The target is a cytochrome c from Polaribacter, possibly a single domain of it: MNNYFKIIKKYVLFFIVLSLTSCLTNVEDEVEIDPCLDITFSVSVKPIIDAHCVQCHGNGGIYPNLTSYNLISLVAGKIKSEVVSREMPKEESLTQDQIDAIVCWVDSGALNN

The starting antibody Fv, numbered sequentially along each chain, is: VH: EVQLVQSGAEVKKPGASVKVSCKASGYTFKFQQDHWVRQAPGQGLEWMGRIVINNGDTNYAQKFQGRVTMTRDTSISTAYMELSRLRSDDTAVYYCARLGLAYWGQGTLVTVSS VL: QSVLTQPPSVSEAPRQRVTISCSGSSSNIGDQHVHWYQQLPGKAPKLLIYYNKKRPAGVSDRFSGSKSGTSASLAISGLQSEDEADYYCAAWDESLSAWVFGGGTKLTVL

Computed backbone of the complex, before any changes:
């Protein structure tokens, strides 16, 4: 009277385990490479700074100048801390993807790439 | 998983153009760049340039300026490289690559012969 | 002519260690990360080492990378016949605003 139930429960558990194993395998393949590798200064970071920071941090302003790689890289650690804490920019907000791009760039060495 | 699938092999005559496609799947990031690298038979790897997927901005190696055009169609996740005024020394395998040259397509052989 | 200089070939016996050098300049290796690629015959290049010394998941710890000044090195220990391939170094070059590759090194396991 109960063998049929035991067989059905075994198959359900077996299928659940197989599904979990398959998902884990696929996830490992999809995250094999560090996504920060797409982040460069020229493509990722400079455009964010130009769009959101140089209004106040531009040439001829009273705040630190952020218009060139050399000027930006000198304060890269400070830029990271200010955007992560959301202290900067003052009158706008960066998306999390934009913050993550700055973090990736600074943590990989703030290179002129 | 990230996959880059390129268009098939092509045979071209000198003076023609070729347009190679690269369809990307399993990868989304806001700052994606599609790179193109070629390899002549028995030779090394040569970077040709890249296109920024979200805005279409390009950077071409100086050797290919004026002959190469890179484009993309974001609606079908596909990047393109077009090389014009082909000559016999353009015979090569052409690769697309993504994520800072980490993922590579299977390559597209372009043979230029008269 | 490649911007980065590699020996054209290296060879060593099975289970031994080999190093492949990559020489550049201050505009590339000196100020940029070095990456290494393995290319098996008839295959696309495969990322082997990135950011000078990091290994992607699935790459054996027999492969290691290092960088000093304007030069980099790939070391392969415990050589196996499956390691027979072409190996390329690559870096961004600031003055060219371009990726540059070494000429490639053919590894033979004798």
């Amino acid at each position: 009277m109960n063998n049929y139930f035991k067989i059905i429960k075994k198959y359900v558990l077996f299928f659940i385990v197989l599904s979990l194993t398959s998902c884990l395998t696929n996830v490992e393949d999809e995250v094999e490479i560090d996504p920060c590798l797409d982040i460069t200064f020229s493509v990722s970071v400079k455009p964010i700074i130009d769009a959101h920071c140089v209004q106040c941090h531009g040439n001829g302003g009273i705040y630190p100048n952020l218009t060139s790689y050399n000027l930006i890289s000198l304060v890269a650690g400070k830029i990271k801390s200010e955007v992560v804490s959301r202290e900067m920019p003052k009158e706008e907000s960066l998306t999390q993807d934009q913050i993550d791009a700055i973090v990736c760039w600074v943590d990989s060495g703030a290179l002129n790439n | 998983e990230v996959q880059l699938v390129q268009s098939g092999a092509e045979v071209k005559k000198p003076g023609a153009s070729v347009k190679v496609s690269c369809k990307a799947s399993g990868y989304t990031f806001k700052f994606q760049q599609d790179h193109w690298v070629r390899q002549a038979p028995g030779q090394g790897l040569e970077w040709m340039g890249r296109i920024v997927i979200n805005n279409g901005d390009t950077n071409y190696a100086q050797k290919f300026q004026g002959r190469v055009t890179m484009t993309r169609d974001t609606s079908i996740s596909t990047a393109y490289m077009e090389l014009s005024r082909l000559r016999s020394d353009d015979t090569a395998v052409y690769y697309c690559a993504r994520l800072g040259l980490a993922y590579w397509g299977q390559g597209t052989l372009v043979t230029v012969s008269s | 002519q490649s911007v980065l200089t590699q020996p054209p070939s290296v060879s060593e016996a099975p289970r031994q260690r080999v190093t492949i050098s990559c020489s550049g300049s201050s505009s590339n290796i000196g100020d940029q990360h070095v990456h290494w690629y393995q290319q098996l015959p008839g295959k696309a290049p495969k990322l082997l080492i990135y950011y000078n010394k990091k290994r992607p998941a699935g790459v054996s710890d027999r492969f290691s990378g290092s960088k000093s000044g304007t030069s980099a090195s790939l070391a392969i220990s415990g050589l196996q016949s499956e390691d027979e391939a072409d190996y390329y170094c690559a870096a961004w070059d600031e003055s060219l605003s371009a990726w540059v590759f070494g000429g490639g090194t053919k590894l033979t396991v004798l």

All structures and binding effects described here come from computation, and none has been measured in the laboratory.

The first variant, heavy-chain F31N with light-chain H33F, is predicted to bind far more weakly than the starting design. Heavy-chain F31, in CDR-H1, packs against target I39, S44, I48 and A101, a mostly nonpolar patch that a small, polar asparagine would cover poorly. Light-chain H33, in CDR-L1, contacts target L111 and hydrogen-bonds to the backbone of target S108, a bond that phenylalanine cannot make. The variant has no reliable bound arrangement, and either substitution could be responsible.

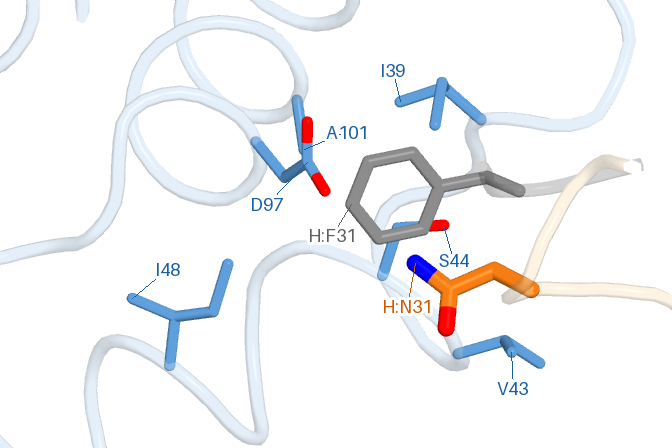
Heavy-chain F31N is shown near target I39, S44, I48 and A101, with the old side chain gray, the new one orange and target residues blue. Only one of the repeated predictions is pictured each time, with dashes for its possible hydrogen bonds; some don't hold up in repeat predictions, and the text doesn't count them.

With heavy-chain K30L/G100N, predicted binding is much weaker, and the model cannot place the antibody with confidence. Heavy-chain K30 lies against target D97, so leucine removes a positive charge beside an acidic residue. Heavy-chain G100, in CDR-H3, only grazes target L37 and D38. Glycine may still matter there, because it needs little room and allows backbone shapes that other residues disfavor.

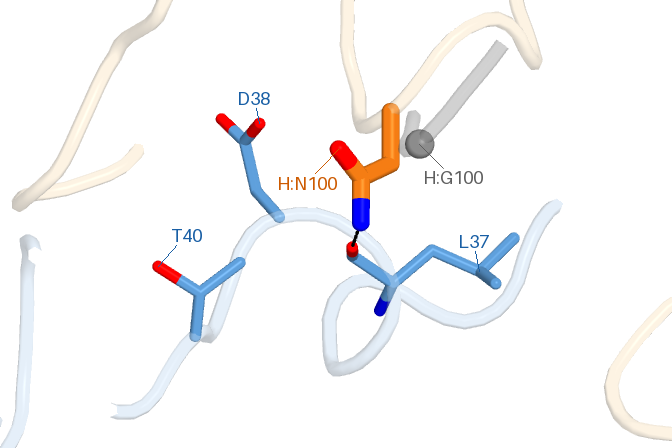
Heavy-chain G100N is shown with target L37, D38 and T40.

Pairing heavy-chain F31Y with light-chain H33Y makes the modelled interface deteriorate sharply, again leaving no dependable complex. Tyrosine preserves the ring of heavy-chain F31 but brings a hydroxyl toward the nonpolar patch around target I48. At light-chain 33, it is longer than histidine and may be unable to reproduce the bond to the target S108 backbone. Keeping both positions aromatic is evidently insufficient.

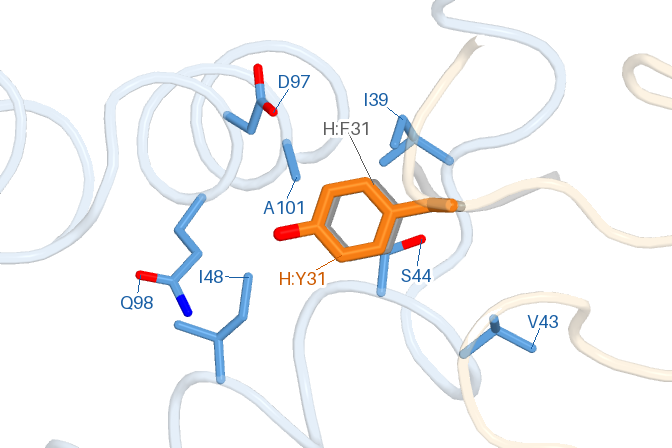
Heavy-chain F31Y is shown with target I39, S44, I48 and A101.

Heavy-chain Q33V/L99F gives far weaker predicted binding and no well-defined docking. Heavy-chain Q33 hydrogen-bonds to the backbone of target D38 and rests on target V43; valine has no polar group to keep that bond. Heavy-chain L99 fits against target I33, P35 and D38, where a rigid phenyl ring may be too bulky. The starting design remains the current lead.

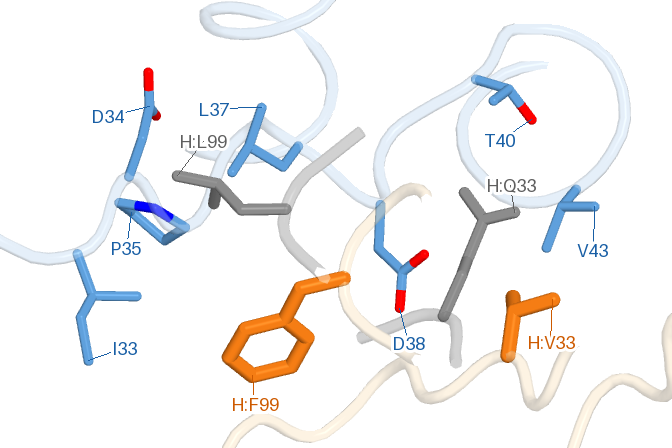
Heavy-chain Q33V/L99F is shown with target I33, P35, D38 and V43.

The modelled interface improves with heavy-chain D34E/Y103Q. Heavy-chain 34 makes no stable target contact as either acid, and glutamine at heavy-chain 103 packs on target I33 as tyrosine did. The contacts change elsewhere in CDR-H1: heavy-chain Q32 gains hydrogen bonds to target D38 and S44, while heavy-chain Y27 loses its bond to D38 and heavy-chain F29 leaves target D38 and I39. This suggests that the loop settles differently. Both substitutions are carried forward as the current lead.

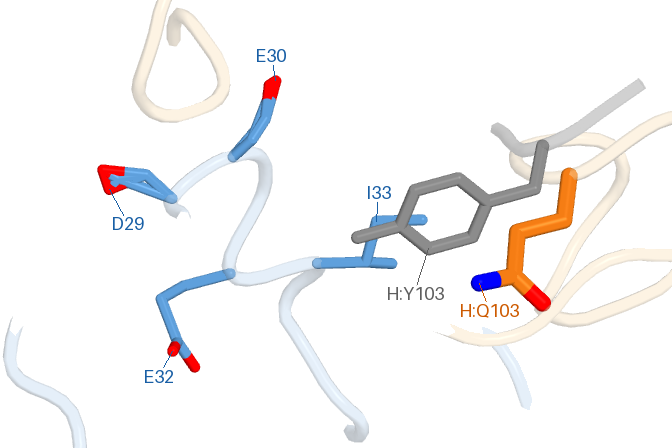
Heavy-chain Y103Q is shown with target E30, E32 and I33.

Adding heavy-chain A102G and light-chain Y51F makes predicted binding stronger, and this variant becomes the current lead. Glycine gives up most of alanine's contact with target I33, and heavy-chain Q103 also leaves it, but light-chain L47 now packs there and light-chain P56 reaches target V31. The smaller residue may let this target loop settle toward the light chain. In CDR-L2, phenylalanine loses tyrosine's hydrogen bond to the target C36 backbone but packs on target C36, L37 and S108. The individual contributions cannot be separated.

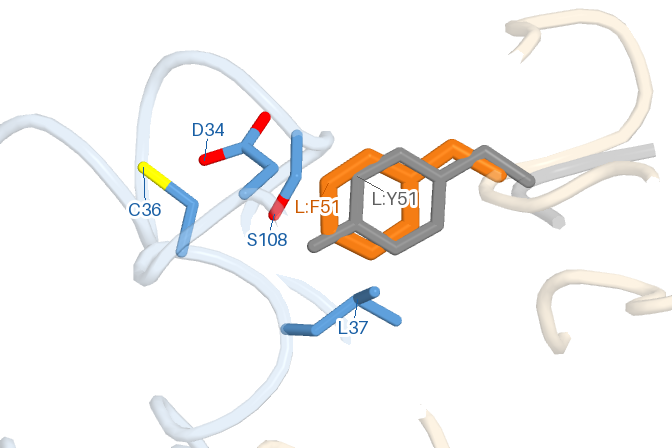
Light-chain Y51F is shown with target C36, L37 and S108.

Heavy-chain L99R/G100H is predicted to bind much more weakly than the current lead. Locally the chemistry looks attractive: arginine keeps leucine's packing on target I33 and D38 and adds a salt bridge to D38, while histidine hydrogen-bonds to the target L37 backbone. Elsewhere, heavy-chain K30 loses the salt bridge it makes with target D97 in the lead, and heavy-chain Q32 loses its backbone bond to D38. The enlarged CDR-H3 may displace CDR-H1, at a cost that the new contacts do not repay.

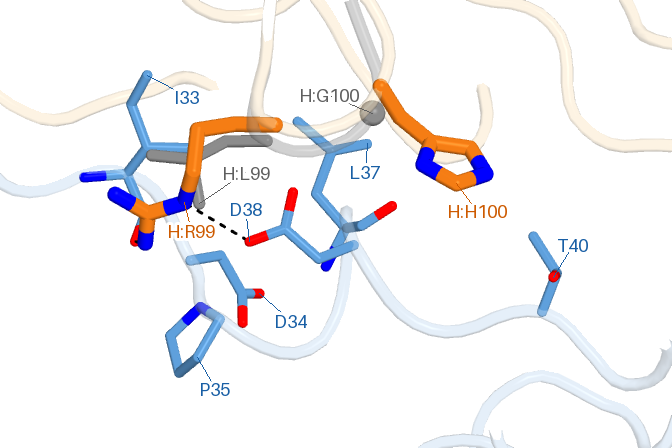
Heavy-chain L99R/G100H is shown with target I33, L37 and D38.

For heavy-chain L99M with light-chain Q32S, the modelled interface deteriorates greatly. Methionine stays on target I33 but trades contact with target D38 for P35. Serine, shorter than glutamine, touches target L111 and loses the hydrogen bond to the target N112 backbone. The heavy-chain K30 salt bridge and the packing of light-chain H33 and L47 also disappear, so two modest substitutions appear to loosen the fit across both chains.

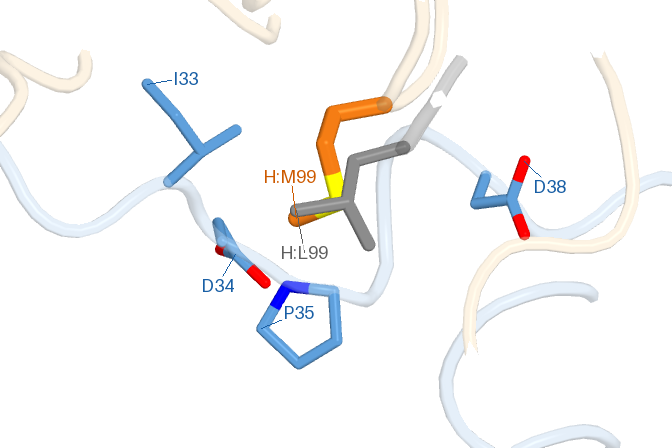
Heavy-chain L99M is shown with target I33, P35 and D38.

Predicted binding is far weaker for light-chain Y50L/F51Y, which yields no trustworthy complex. Light-chain Y50 is a framework residue, yet it hydrogen-bonds to target D34 and packs on target D34 and L37. Leucine offers neither the hydroxyl nor the broad ring. Because F51Y merely restores a residue compatible with the earlier complexes, Y50L is the likelier cause.

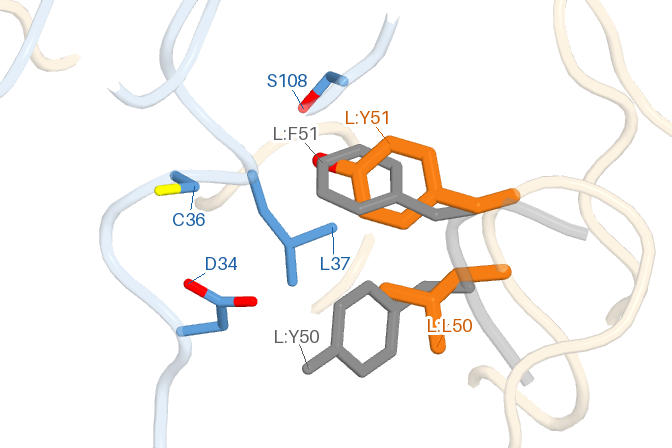
Light-chain Y50L/F51Y is shown with target D34, C36, L37 and S108.

Replacing two CDR-H3 glycines, in heavy-chain G100N/G102E, causes the modelled interface to deteriorate severely, and the binding position becomes uncertain. In the lead, these glycines only brush target L37, D38 and I33. Larger side chains may crowd that segment, and glutamate also brings negative charge toward a region already rich in acids.

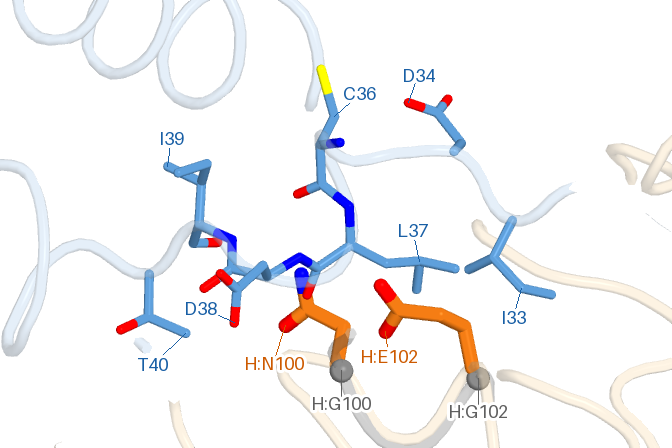
Heavy-chain G100N/G102E is laid onto the current lead's pose, beside target I33, D34, L37 and D38.

The variant combining heavy-chain G100A and light-chain H33N is predicted to bind far more weakly, with no convincing placement on the target. Alanine adds only a methyl group beside target L37 and D38, though even that could restrict the loop. Asparagine can donate a hydrogen bond, but it lacks the histidine ring that lies against target S108 and L111. Either loss of fit could explain the result.

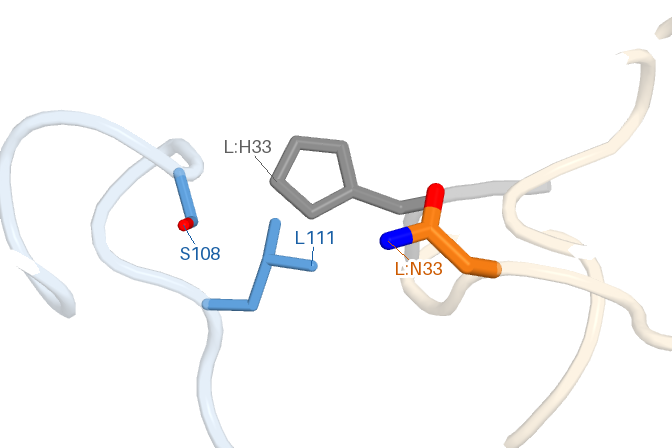
Light-chain H33N is shown with target S108 and L111.

With heavy-chain R50W and light-chain E94Y, predicted binding is weaker, although the complex persists. Tryptophan in CDR-H2 packs on target V43, which arginine scarcely reached, while light-chain 94 remains at the fringe of target N112. Meanwhile, heavy-chain Q32 loses its bond to target S44 and heavy-chain Q33 loses the bond from its own backbone to target D38. The added bulk plausibly disturbs these neighboring polar contacts.

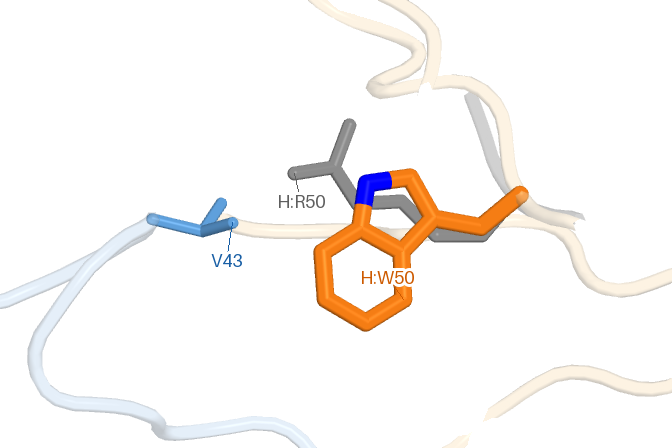
Heavy-chain R50W is shown with target V43.

A large deterioration of the modelled interface follows heavy-chain V52P with light-chain Y50E, and no reliable complex emerges. Heavy-chain V52 packs on target V43, and proline could distort the CDR-H2 backbone that positions it. Glutamate at light-chain 50 removes the ring from target L37 and replaces a hydrogen-bond donor to target D34 with a like charge.

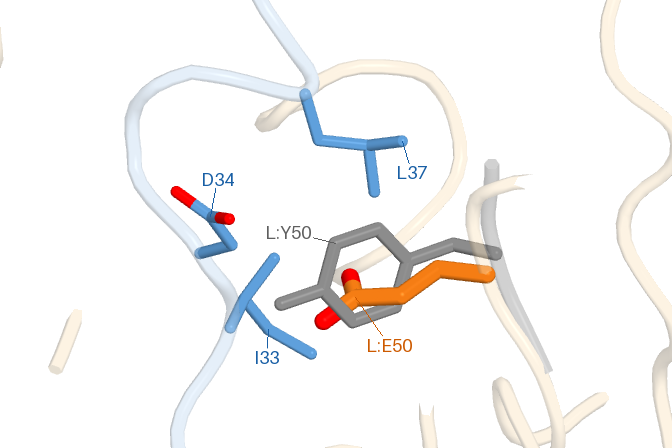
Light-chain Y50E is shown with target I33, D34 and L37.

Heavy-chain G102L with light-chain Y50M likewise gives much weaker predicted binding and an unresolved docking position. Leucine might seem a good partner for target I33, but it needs space that glycine leaves free. Methionine could contact target L37 yet cannot replace tyrosine's bond to target D34. Each replacement of light-chain Y50 has had a similar outcome, although always alongside another substitution.

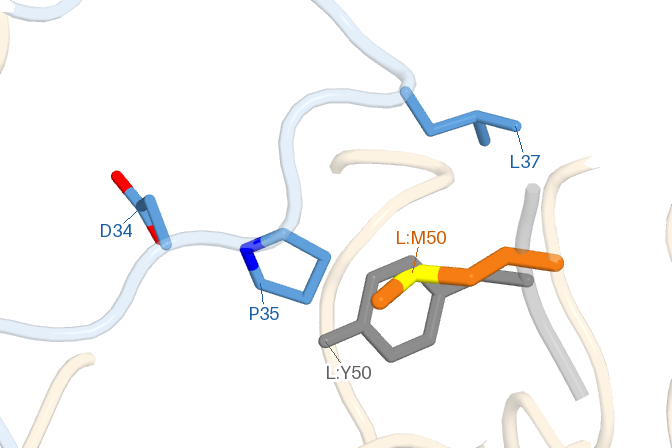
Light-chain Y50M is shown with target D34, P35 and L37.

The heavy-chain Q33E/G102A variant is predicted to bind far more weakly, and it docks differently. In the lead, heavy-chain Q33 hydrogen-bonds to target D38 and T40 and packs on target V43. Glutamate instead bonds to target N65, while heavy-chain A102 meets target I62. Since alanine was compatible with the original site, the likelier cause is glutamate, which lacks the amide donor and would sit near the negative charge of target D38.

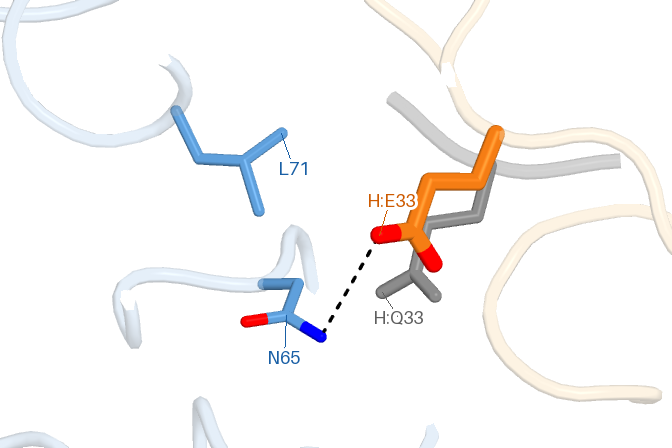
Heavy-chain Q33E is shown near target N65 and L71, with the old binder laid onto the new pose.

With heavy-chain F29Y and light-chain F51Y, the modelled interface improves, and both substitutions are kept. Heavy-chain 29 has no stable target contact before or after. Light-chain Y51 regains its bond to the target C36 backbone while still packing on target L37 and S108. Elsewhere, heavy-chain E1 no longer lies near the like-charged target E30, though heavy-chain L99 loses its packing on target D38. The restored bond and reduced repulsion may both help, but improvements have now accompanied exchanges in both directions at light-chain 51, so neither ring is established as superior.

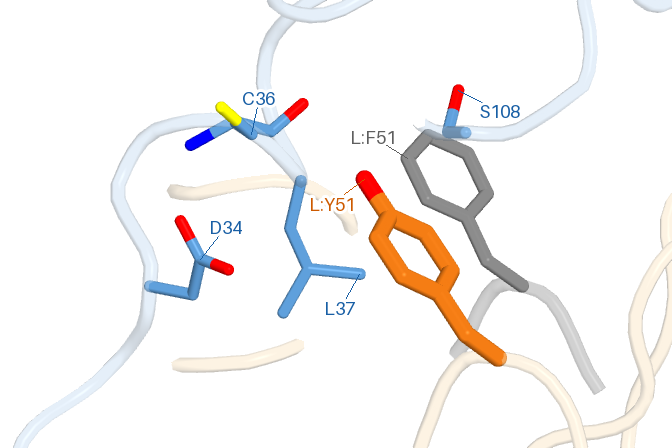
Light-chain F51Y is shown with target C36, L37 and S108.

This variant is the best overall and is predicted to bind far more tightly than the starting design. It carries heavy-chain F29Y/D34E/A102G/Y103Q, and its light chain has returned to the original sequence.

The final sequence is: VH: EVQLVQSGAEVKKPGASVKVSCKASGYTYKFQQEHWVRQAPGQGLEWMGRIVINNGDTNYAQKFQGRVTMTRDTSISTAYMELSRLRSDDTAVYYCARLGLGQWGQGTLVTVSS VL: QSVLTQPPSVSEAPRQRVTISCSGSSSNIGDQHVHWYQQLPGKAPKLLIYYNKKRPAGVSDRFSGSKSGTSASLAISGLQSEDEADYYCAAWDESLSAWVFGGGTKLTVL

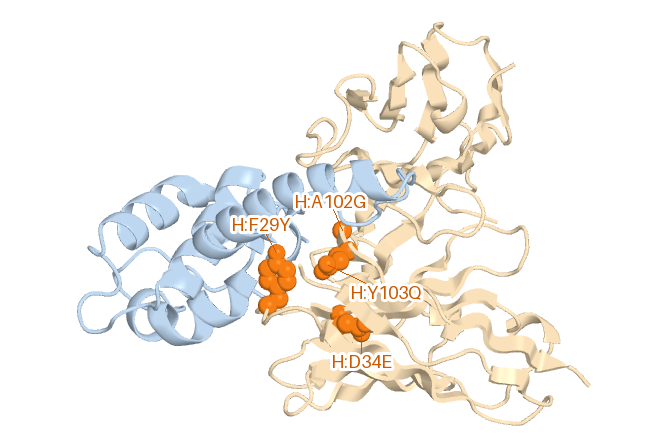
The whole final complex is shown with the target pale blue, the binder pale orange and side chains that differ from the start as orange spheres.

For this target, the predictions favor neutral hydrogen-bonding groups and closely fitted nonpolar side chains along its acidic segment. Glutamines at heavy-chain 32 and 33 engage target D38, T40 and S44, while a positive heavy-chain K30 pairs with target D97. Medium-sized aliphatic residues suit the nonpolar spots, with heavy-chain L99 and light-chain L47 on target I33 and heavy-chain V52 on target V43. Light-chain 50 appears to need tyrosine for target D34 and L37, whereas light-chain 51 accepts tyrosine or phenylalanine. Light-chain H33 and Q32 bond to the target backbone at S108 and N112, and light-chain W92 covers target N113.

The predictions also favor keeping heavy-chain F31 and leaving heavy-chain 100 and 102 as glycine. They argue against added bulk in CDR-H3, new acids facing target D34 or D38, and extra contacts gained at the expense of the CDR-H1 hydrogen bonds. Because every variant changes two residues, these preferences remain inferences about the individual positions.